# Substitutions in a minibinder against a bacterial antitoxin

The target is a bacterial antitoxin.

Target sequence: MDRSEKKLLFDISTAIENIENYIGPQKVFEEYDSNAMLQDAVERNIEIIGEAVNRLLGINPDIKITNSRRIVDARNKIIHGYDTIENSQIWGIIIIHLPVLKAEVDHLLAK

Starting binder sequence: GYSEAMKKAIDKLLAFIEKIMEEEDWEEKFESILEDMREGGMMIEVEVDDSTVDMGVDKNGTIHLLIENNEDSNDVKYKEAESIEELIEVLQ

Modelled complex:
Amino acid sequence: MDRSEKKLLFDISTAIENIENYIGPQKVFEEYDSNAMLQDAVERNIEIIGEAVNRLLGINPDIKITNSRRIVDARNKIIHGYDTIENSQIWGIIIIHLPVLKAEVDHLLAK
Amino acid sequence: GYSEAMKKAIDKLLAFIEKIMEEEDWEEKFESILEDMREGGMMIEVEVDDSTVDMGVDKNGTIHLLIENNEDSNDVKYKEAESIEELIEVLQ
Repeated sequence: MDRSEKKLLFDISTAIENIENYIGPQKVFEEYDSNAMLQDAVERNIEIIGEAVNRLLGINPDIKITNSRRIVDARNKIIHGYDTIENSQIWGIIIIHLPVLKAEVDHLLAK
Repeated sequence: GYSEAMKKAIDKLLAFIEKIMEEEDWEEKFESILEDMREGGMMIEVEVDDSTVDMGVDKNGTIHLLIENNEDSNDVKYKEAESIEELIEVLQ
């Protein structure tokens, strides 16, 4: 695995950790849904993850990252600005998809 | 309520759950599935036409659902359930 891939994987892992730290261990949707500053911080890290995943797939289209489409779609909606993304959709990505992506990324980094 | 589009994927997930519940040991079987899903080990995704249901389980055992109509970005529901009974209830 080349150094560009390792850097992108590390960036993904770090951004997921940031989100996990921001939302806290209790993972309460209502706390997220009512906190605009938290929403902005999470959305920023989703952008980082989606961009890194896009570049990673461009470098190595065979890399074993499953279900990246939902994260990239979320990033695209955030940056384009004329499609609203629901807080519930971002939350579902955080709670359901990011843990799976983190496990895959961390596994690849450990090789 | 769920939109007609969302109901397609929901009904497929409900049918899967109902099939499991036809077995005498269904409670143990379902609990084993939830355990395999804990802490991001895996997630279940059901997709029918333009609707999707994603299901995950966190480290505390809470079931999380993201229900989407892929043709309408405003047609999204997020649900939680603490038990199989509550899971069935929130999907209806």

All structures and changes in binding described here are computed, and none has been checked by experiment.

## Trial 1: Asn74Lys

Asn74, in a binder loop, only grazes the target's Thr84 and Glu86. With lysine here, predicted binding is improved, and the variant becomes the best design so far. Lys74 forms a salt bridge with Glu86, so the gain probably comes from a longer, positive side chain reaching an available acid.

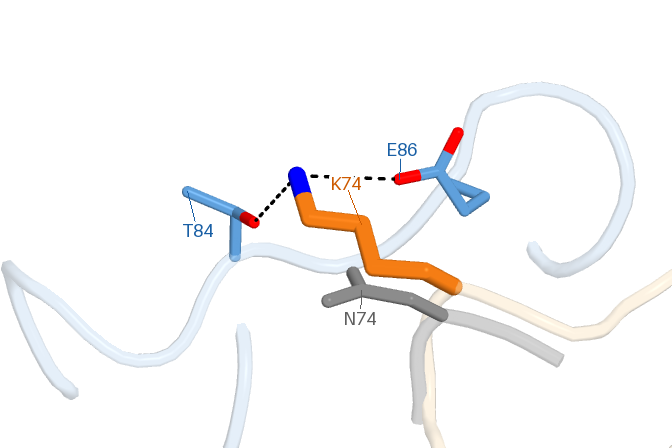
Asn74Lys beside Thr84 and Glu86, with the old side chain in gray, the new one in orange and target residues in blue. Throughout, dashed lines are the polar contacts of just the one model drawn; the text follows the consensus of the predictions, so the two can differ.

## Trial 2: Leu65Glu

Leu65, on the binder's third strand, has little contact with the target's Ile96. The glutamate variant underperforms badly in silico and is dropped. It cannot be placed reliably on the target. Strand side chains alternate in direction, so Leu65 may face the binder's core, where a charge would disrupt the fold.

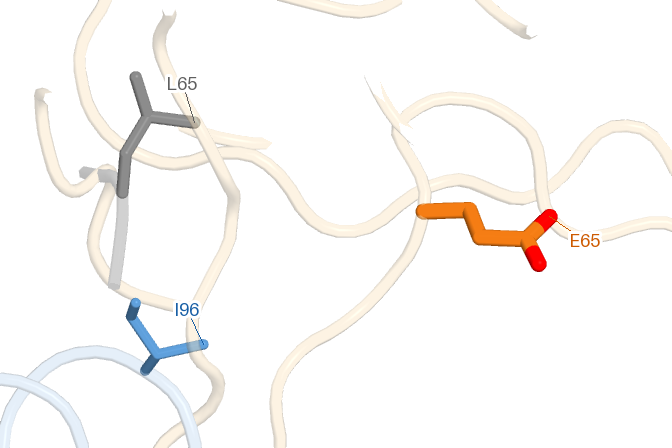
Leu65Glu near target Ile96, with the variant overlaid on the earlier design's pose.

## Trial 3: Asp54Tyr + His64Leu

On the binder's second strand, Asp54 forms a salt bridge with the target's Arg70, hydrogen-bonds to His97 and packs against Ile96. His64, on the third, rests on target Ile95 and Ile96. The modelled interface deteriorates sharply, and neither substitution is kept.

Both new side chains pack against the same partners, but Tyr54 makes neither polar bond, and the binder's Glu45 also loses its bridge to Arg70. Leaving that arginine less well paired is a plausible cause, though Leu64 may share the blame.

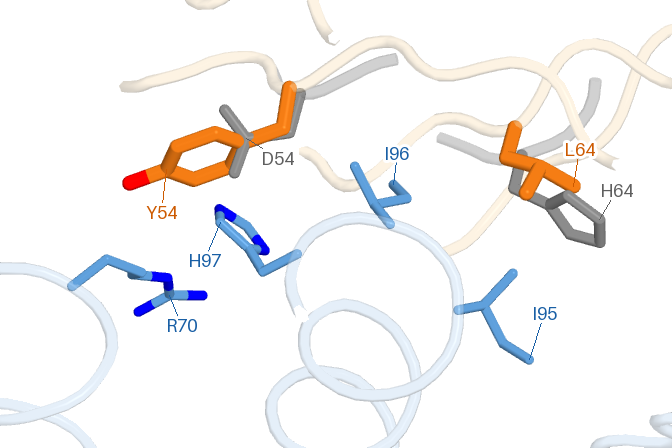
Asp54Tyr + His64Leu with target Arg70, Ile95, Ile96 and His97.

## Trial 4: Thr52Gln + Asp54His

Thr52 lightly touches the target's Arg70, next to the salt bridge from its second-strand neighbor Asp54. Predicted affinity is lower for this pair, which is set aside. Gln52 adds little. His54 preserves a hydrogen bond to target His97, but the bridges to Arg70 from binder positions 54 and 45 both disappear. This again suggests that charge matters, without isolating it.

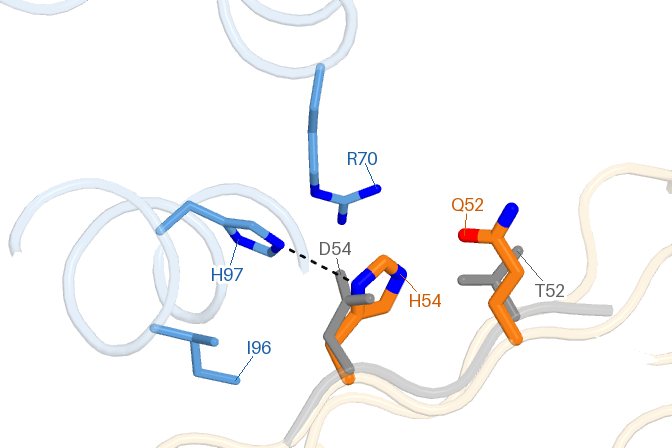
Thr52Gln + Asp54His with target Arg70, Ile96 and His97.

## Trial 5: Leu66Ile + Glu68Leu

On the third strand, Leu66 lies against the target's Gln89 and Gly92, while Glu68 makes a salt bridge with Arg70 and a hydrogen bond with Gln89. The pair is predicted to be neutral and is not adopted.

Ile66 contacts target Ser88, Gly92 and Ile96, Leu68 leans on Arg70 and Gln89, and the binder's Glu47 gains a bridge to target Arg69. These contacts may offset the lost polar bonds, since arginine and glutamine both have carbon stems that a leucine can cover.

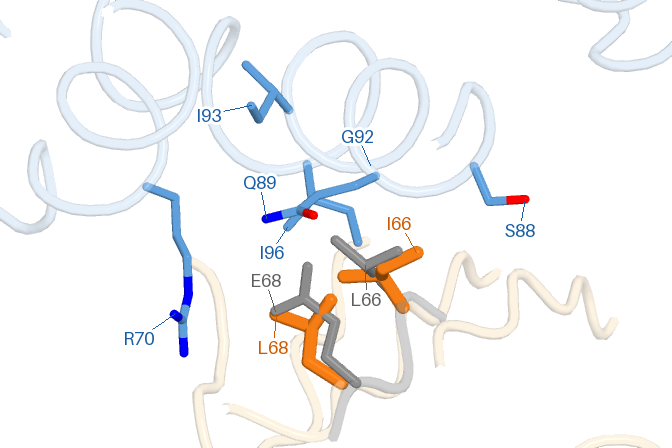
Leu66Ile + Glu68Leu among target Arg70, Ser88, Gln89, Gly92 and Ile96.

## Trial 6: Leu66Gln + Glu68Gln

The same binder residues, Leu66 over target Gln89 and Gly92 and Glu68 bonded to Arg70 and Gln89, now both become glutamine. Predicted binding is greatly reduced, so the pair is discarded.

Gln66 hydrogen-bonds to the target backbone at Ser88 and Gln89, while Gln68 hardly reaches its partners. Burying an amide at 66 may cost more than those bonds return, and Gln68 offers neither glutamate's charge nor leucine's packing.

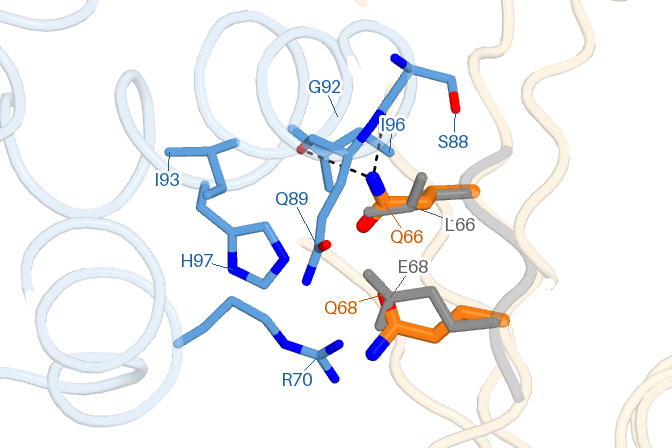
Leu66Gln + Glu68Gln among target Arg70, Ser88, Gln89 and Gly92.

## Trial 7: Met55Leu

Met55, on the second strand, just brushes the target's Ile96. Leucine leaves predicted binding unchanged, and methionine stays. The new contact is equally faint, as fits a conservative swap away from the main binding surface.

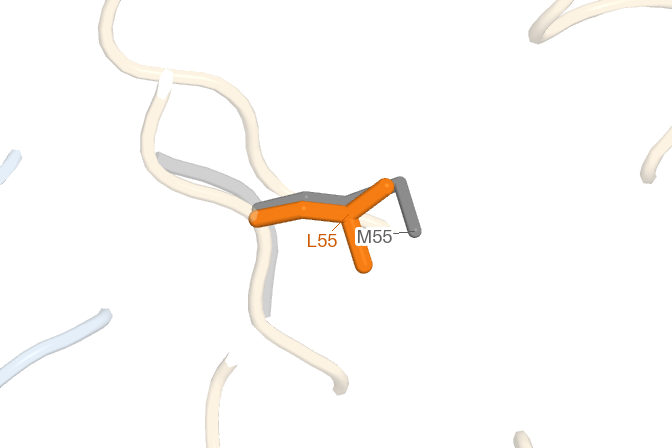
Met55Leu, with no target residue close enough to draw.

## Trial 8: Met55Ala

Alanine removes most of the same side chain, which scarcely meets target Ile96. This too is predicted to be neutral and is not retained. Ala55 remains at the margin of Ile96, so bulk here seems to add little to binding.

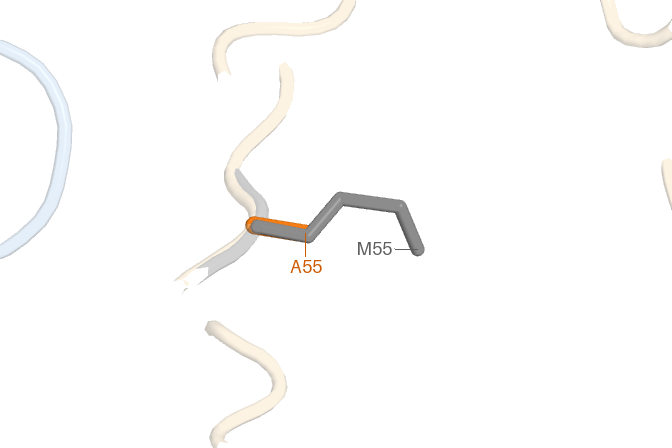
Met55Ala, with no target residue near enough to show.

## Trial 9: Glu45Ser

Glu45, on the binder's first strand, forms a salt bridge with the target's Arg70. The serine variant performs about equally in silico, and Glu45 remains. Ser45 hardly touches Arg70, but the binder's Asp54 and Glu68 still pair with it, which may make this bridge redundant.

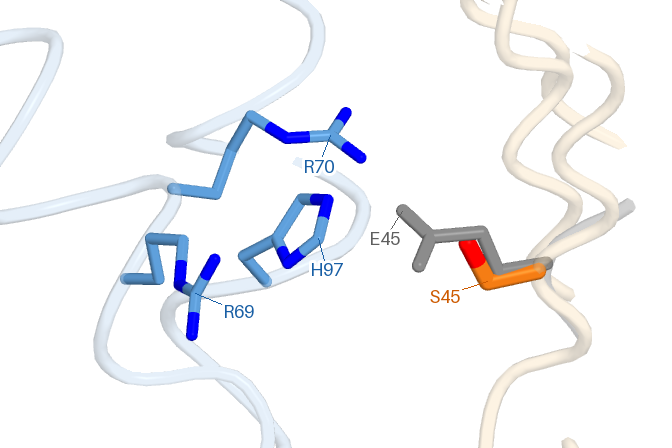
Glu45Ser near target Arg69, Arg70 and His97.

## Trial 10: Glu80Ser

Glu80, on the fourth strand, makes only glancing contact with the target's Lys27. With serine, predicted affinity is higher, and the substitution joins Lys74 in the best design so far.

Ser80 has no lasting target contact. Elsewhere, binder Asp58 now packs against Lys27 and binder Asn60 hydrogen-bonds to the backbone of target Pro25. The smaller residue may let this edge settle differently, but the contacts offer no direct explanation.

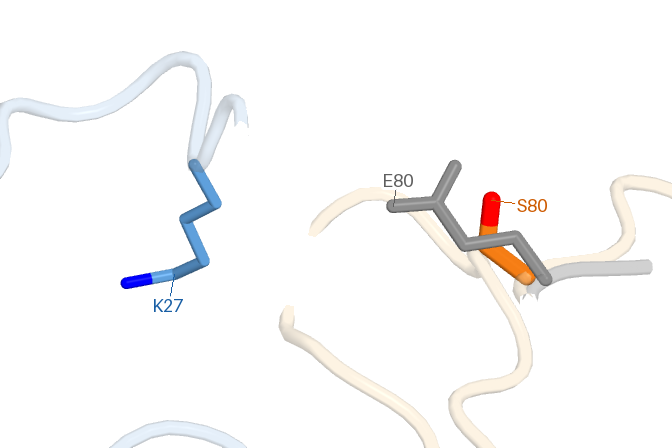
Glu80Ser near target Lys27.

## Trial 11: Glu18Lys + Glu68Leu

Glu18, in the binder's first helix, has no persistent target contact, whereas Glu68 bonds to the target's Arg70 and Gln89. Predicted binding is essentially unchanged, and the pair is not taken forward.

Lys18 also stays clear of the target, and Leu68 packs against Arg70 and Gln89. Hydrogen bonds appear from binder Thr52 to Arg70 and from binder Lys74 to target Thr84, while the recent Asp58 and Asn60 contacts vanish. Gains and losses may simply balance.

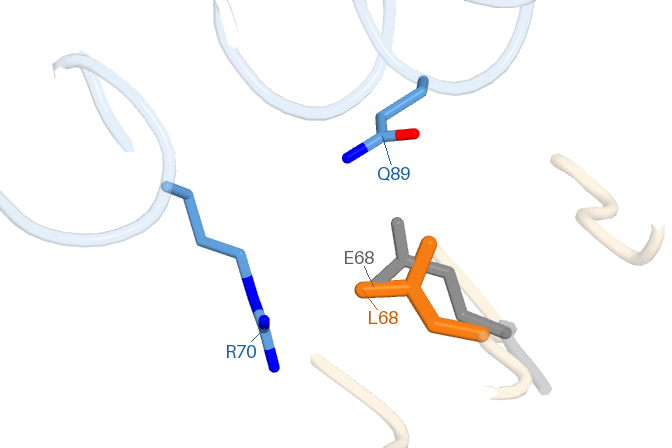
Glu68Leu against target Arg70 and Gln89.

## Trial 12: Gly41Pro + Glu68Leu

Gly41, in a binder loop, skims the target's Pro99, Val100 and Ala103, and Glu68 still bonds to Arg70 and Gln89. This combination outperforms the best design so far in silico, and both substitutions are carried forward.

Pro41 packs against Pro99 and Ala103, and Leu68 against Arg70 and Gln89. The binder's Glu45 and Glu47 gain bridges to target Arg69 and its Thr52 hydrogen-bonds to Arg70, while the Asp58 and Asn60 contacts are lost. Proline could both cover a nonpolar patch and stiffen the loop. Earlier pairs containing Leu68 were neutral, which hints at Pro41, but neither substitution is tested alone.

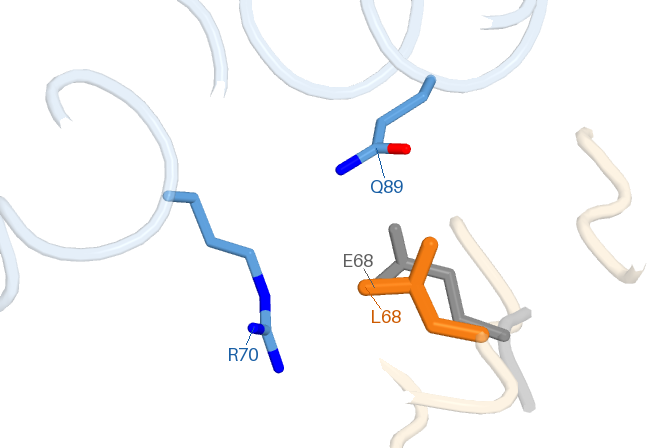
Glu68Leu, one half of this pair, beside target Arg70 and Gln89.

## Trial 13: Leu66Val + Tyr78Lys

Leu66 covers the target's Gln89 and Gly92, and Tyr78, on the fourth strand, packs against Phe29, Ser88 and Trp91. The pair is predicted to be strongly deleterious and is rejected. No dependable binding pose emerges. Shortening one hydrophobic side chain while placing a charge against aromatic rings probably undermines the central packing, though their shares cannot be separated.

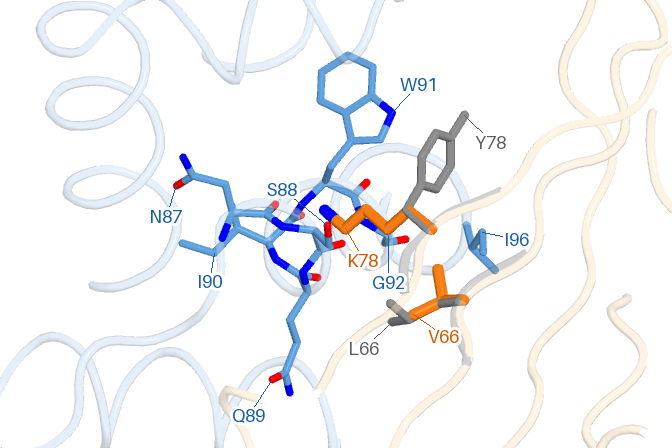
Leu66Val + Tyr78Lys overlaid on the earlier pose, near target Ser88, Gln89, Trp91 and Gly92.

## Trial 14: Glu45Gly

The binder's Glu45 now bridges to both Arg69 and Arg70 of the target. With glycine, predicted affinity stays about level, and the glutamate is kept. Gly45 makes no stable contact. As with serine, other acids probably cover the loss, here binder Glu47 at Arg69 and Asp54 at Arg70.

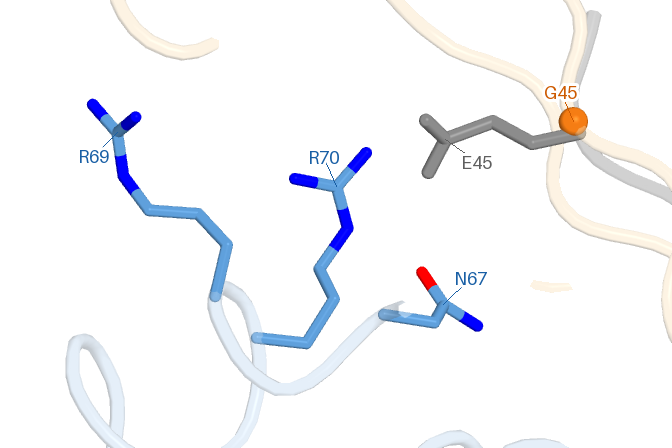
Glu45Gly near target Asn67, Arg69 and Arg70.

## Trial 15: Asp54Glu

Asp54, which engages target Arg70, Ile96 and His97, is lengthened by one methylene group. Predicted binding is severely reduced, so aspartate stays.

Glu54 retains the salt bridge and hydrogen bond but no longer packs against Ile96. The binder also loses its links from Glu47 to Arg69, Thr52 to Arg70 and Lys74 to Glu86. Charge alone is apparently not enough, and the extra length may push the surrounding interface out of position.

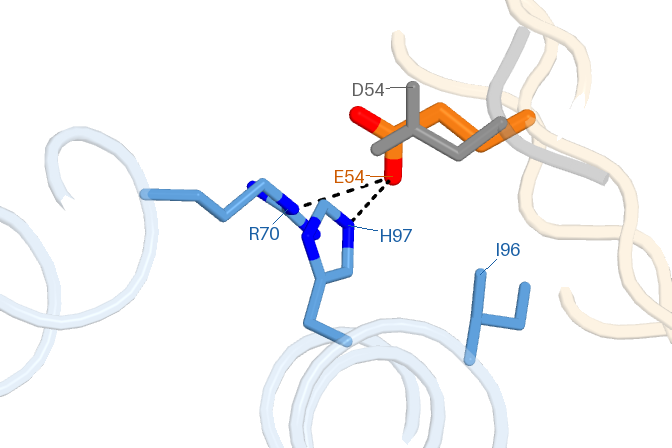
Asp54Glu with target Arg70, Ile96 and His97.

## Trial 16: His64Phe

The binder's His64 sits on the target's Ile95 and Ile96. With phenylalanine the modelled interface deteriorates greatly, and the variant is dropped. Phe64 touches the same isoleucines, but binder Tyr78 loses contact with target Phe29. The contacts explain little of so large a drop. Since the variant containing Leu64 also fared poorly, histidine's particular shape or polarity may matter.

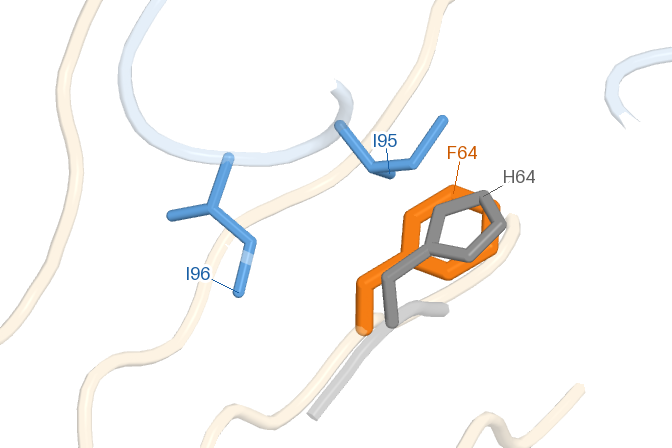
His64Phe against target Ile95 and Ile96.

## Trial 17: Val76Gln

Val76, on the fourth strand, packs against the target's Glu86 and Gln89. The glutamine variant underperforms in silico and is not kept. Gln76 still touches Glu86 and adds hydrogen bonds to target Ser88 and Gln89. These may not repay the cost of stripping water from an amide and losing a compact residue well suited to strands.

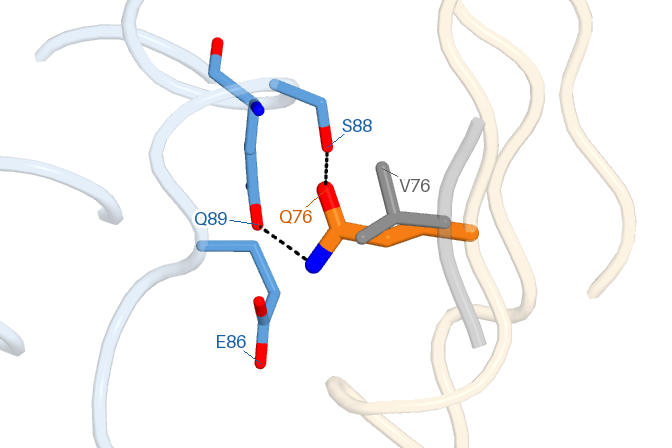
Val76Gln with target Glu86, Ser88 and Gln89.

## Trial 18: Tyr78His

The binder's Tyr78 spans the target's Phe29, Ser88 and Trp91. Histidine is predicted to be deleterious, so tyrosine remains. His78 packs against Ser88 and Trp91 but not Phe29, suggesting that a smaller, more polar ring covers this aromatic patch less well.

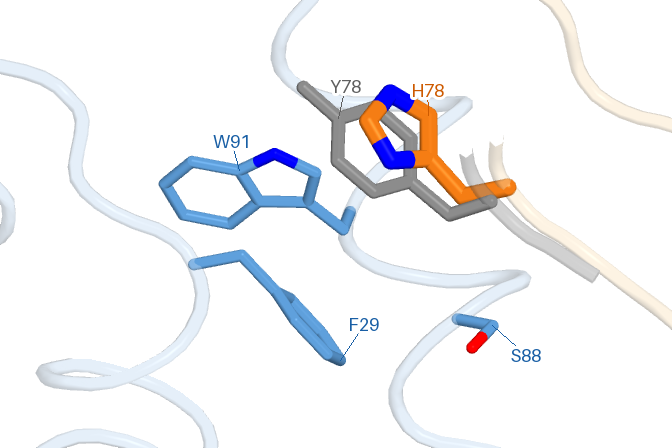
Tyr78His with target Phe29, Ser88 and Trp91.

## Trial 19: Met55Leu + Ser73Glu

Met55 is marginal to the target's Ile96, and Ser73, in a binder loop, only grazes Lys77 and Glu86. Predicted affinity is far lower, and the pair is discarded.

Leu55 stays marginal and was neutral alone in an earlier design, which points to Glu73. It bridges to target Lys77 but lies close to the like-charged Asp83, and the binder's Lys74 and Glu47 lose their bridges to Glu86 and Arg69. Repulsion and lost pairings probably outweigh the new attraction.

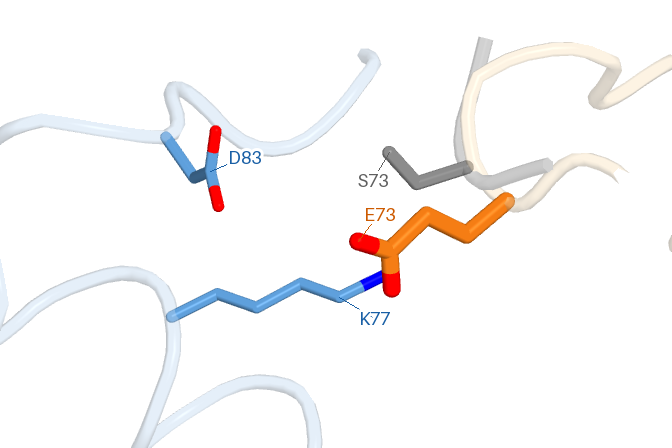
Ser73Glu near target Lys77 and Asp83.

## The final design and what the target wants

The best design overall comes from trial 12 and carries Gly41Pro + Glu68Leu + Asn74Lys + Glu80Ser. Its interface is modelled with confidence, and its predicted binding is much improved over the start.

Final binder sequence: GYSEAMKKAIDKLLAFIEKIMEEEDWEEKFESILEDMREGPMMIEVEVDDSTVDMGVDKNGTIHLLILNNEDSKDVKYKSAESIEELIEVLQ

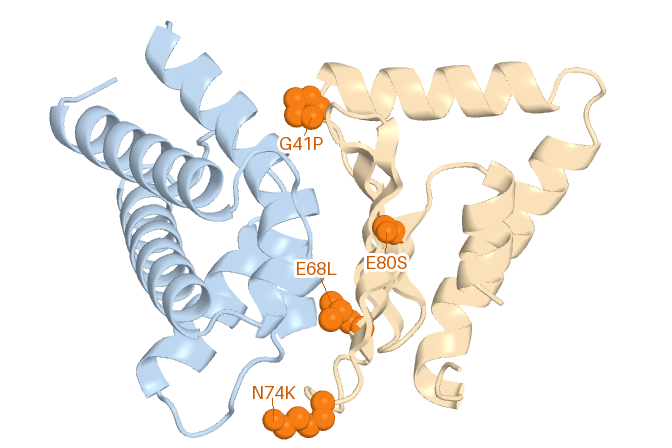
The final complex, with the target in pale blue, the binder in pale orange and side chains that differ from the start as orange spheres.

The predictions favor a binder sheet that fits closely over the target's helical surface. Binder position 54 needs a short acid, aspartate, to meet Arg70, Ile96 and His97 together. His64 suits target Ile95 and Ile96, a hydrophobic residue such as Leu66 suits Gly92, compact Val76 suits Glu86 and Gln89, and Tyr78 provides a large ring for Phe29 and Trp91.

At the edges, the predictions favor binder Lys74 opposite target Glu86, serine over glutamate at 80, and Pro41 on target Pro99 and Ala103 together with Leu68 on Arg70 and Gln89. Binder positions 45 and 55 tolerate the replacements tried.

They argue against enlarging Asp54, exchanging His64 for phenylalanine, putting a charge at 65, trading the packing at 66, 76 or 78 for more polar side chains, and placing an acid near target Asp83. In these models, a new hydrogen bond or salt bridge is no assurance of a gain when it disturbs the fit around it.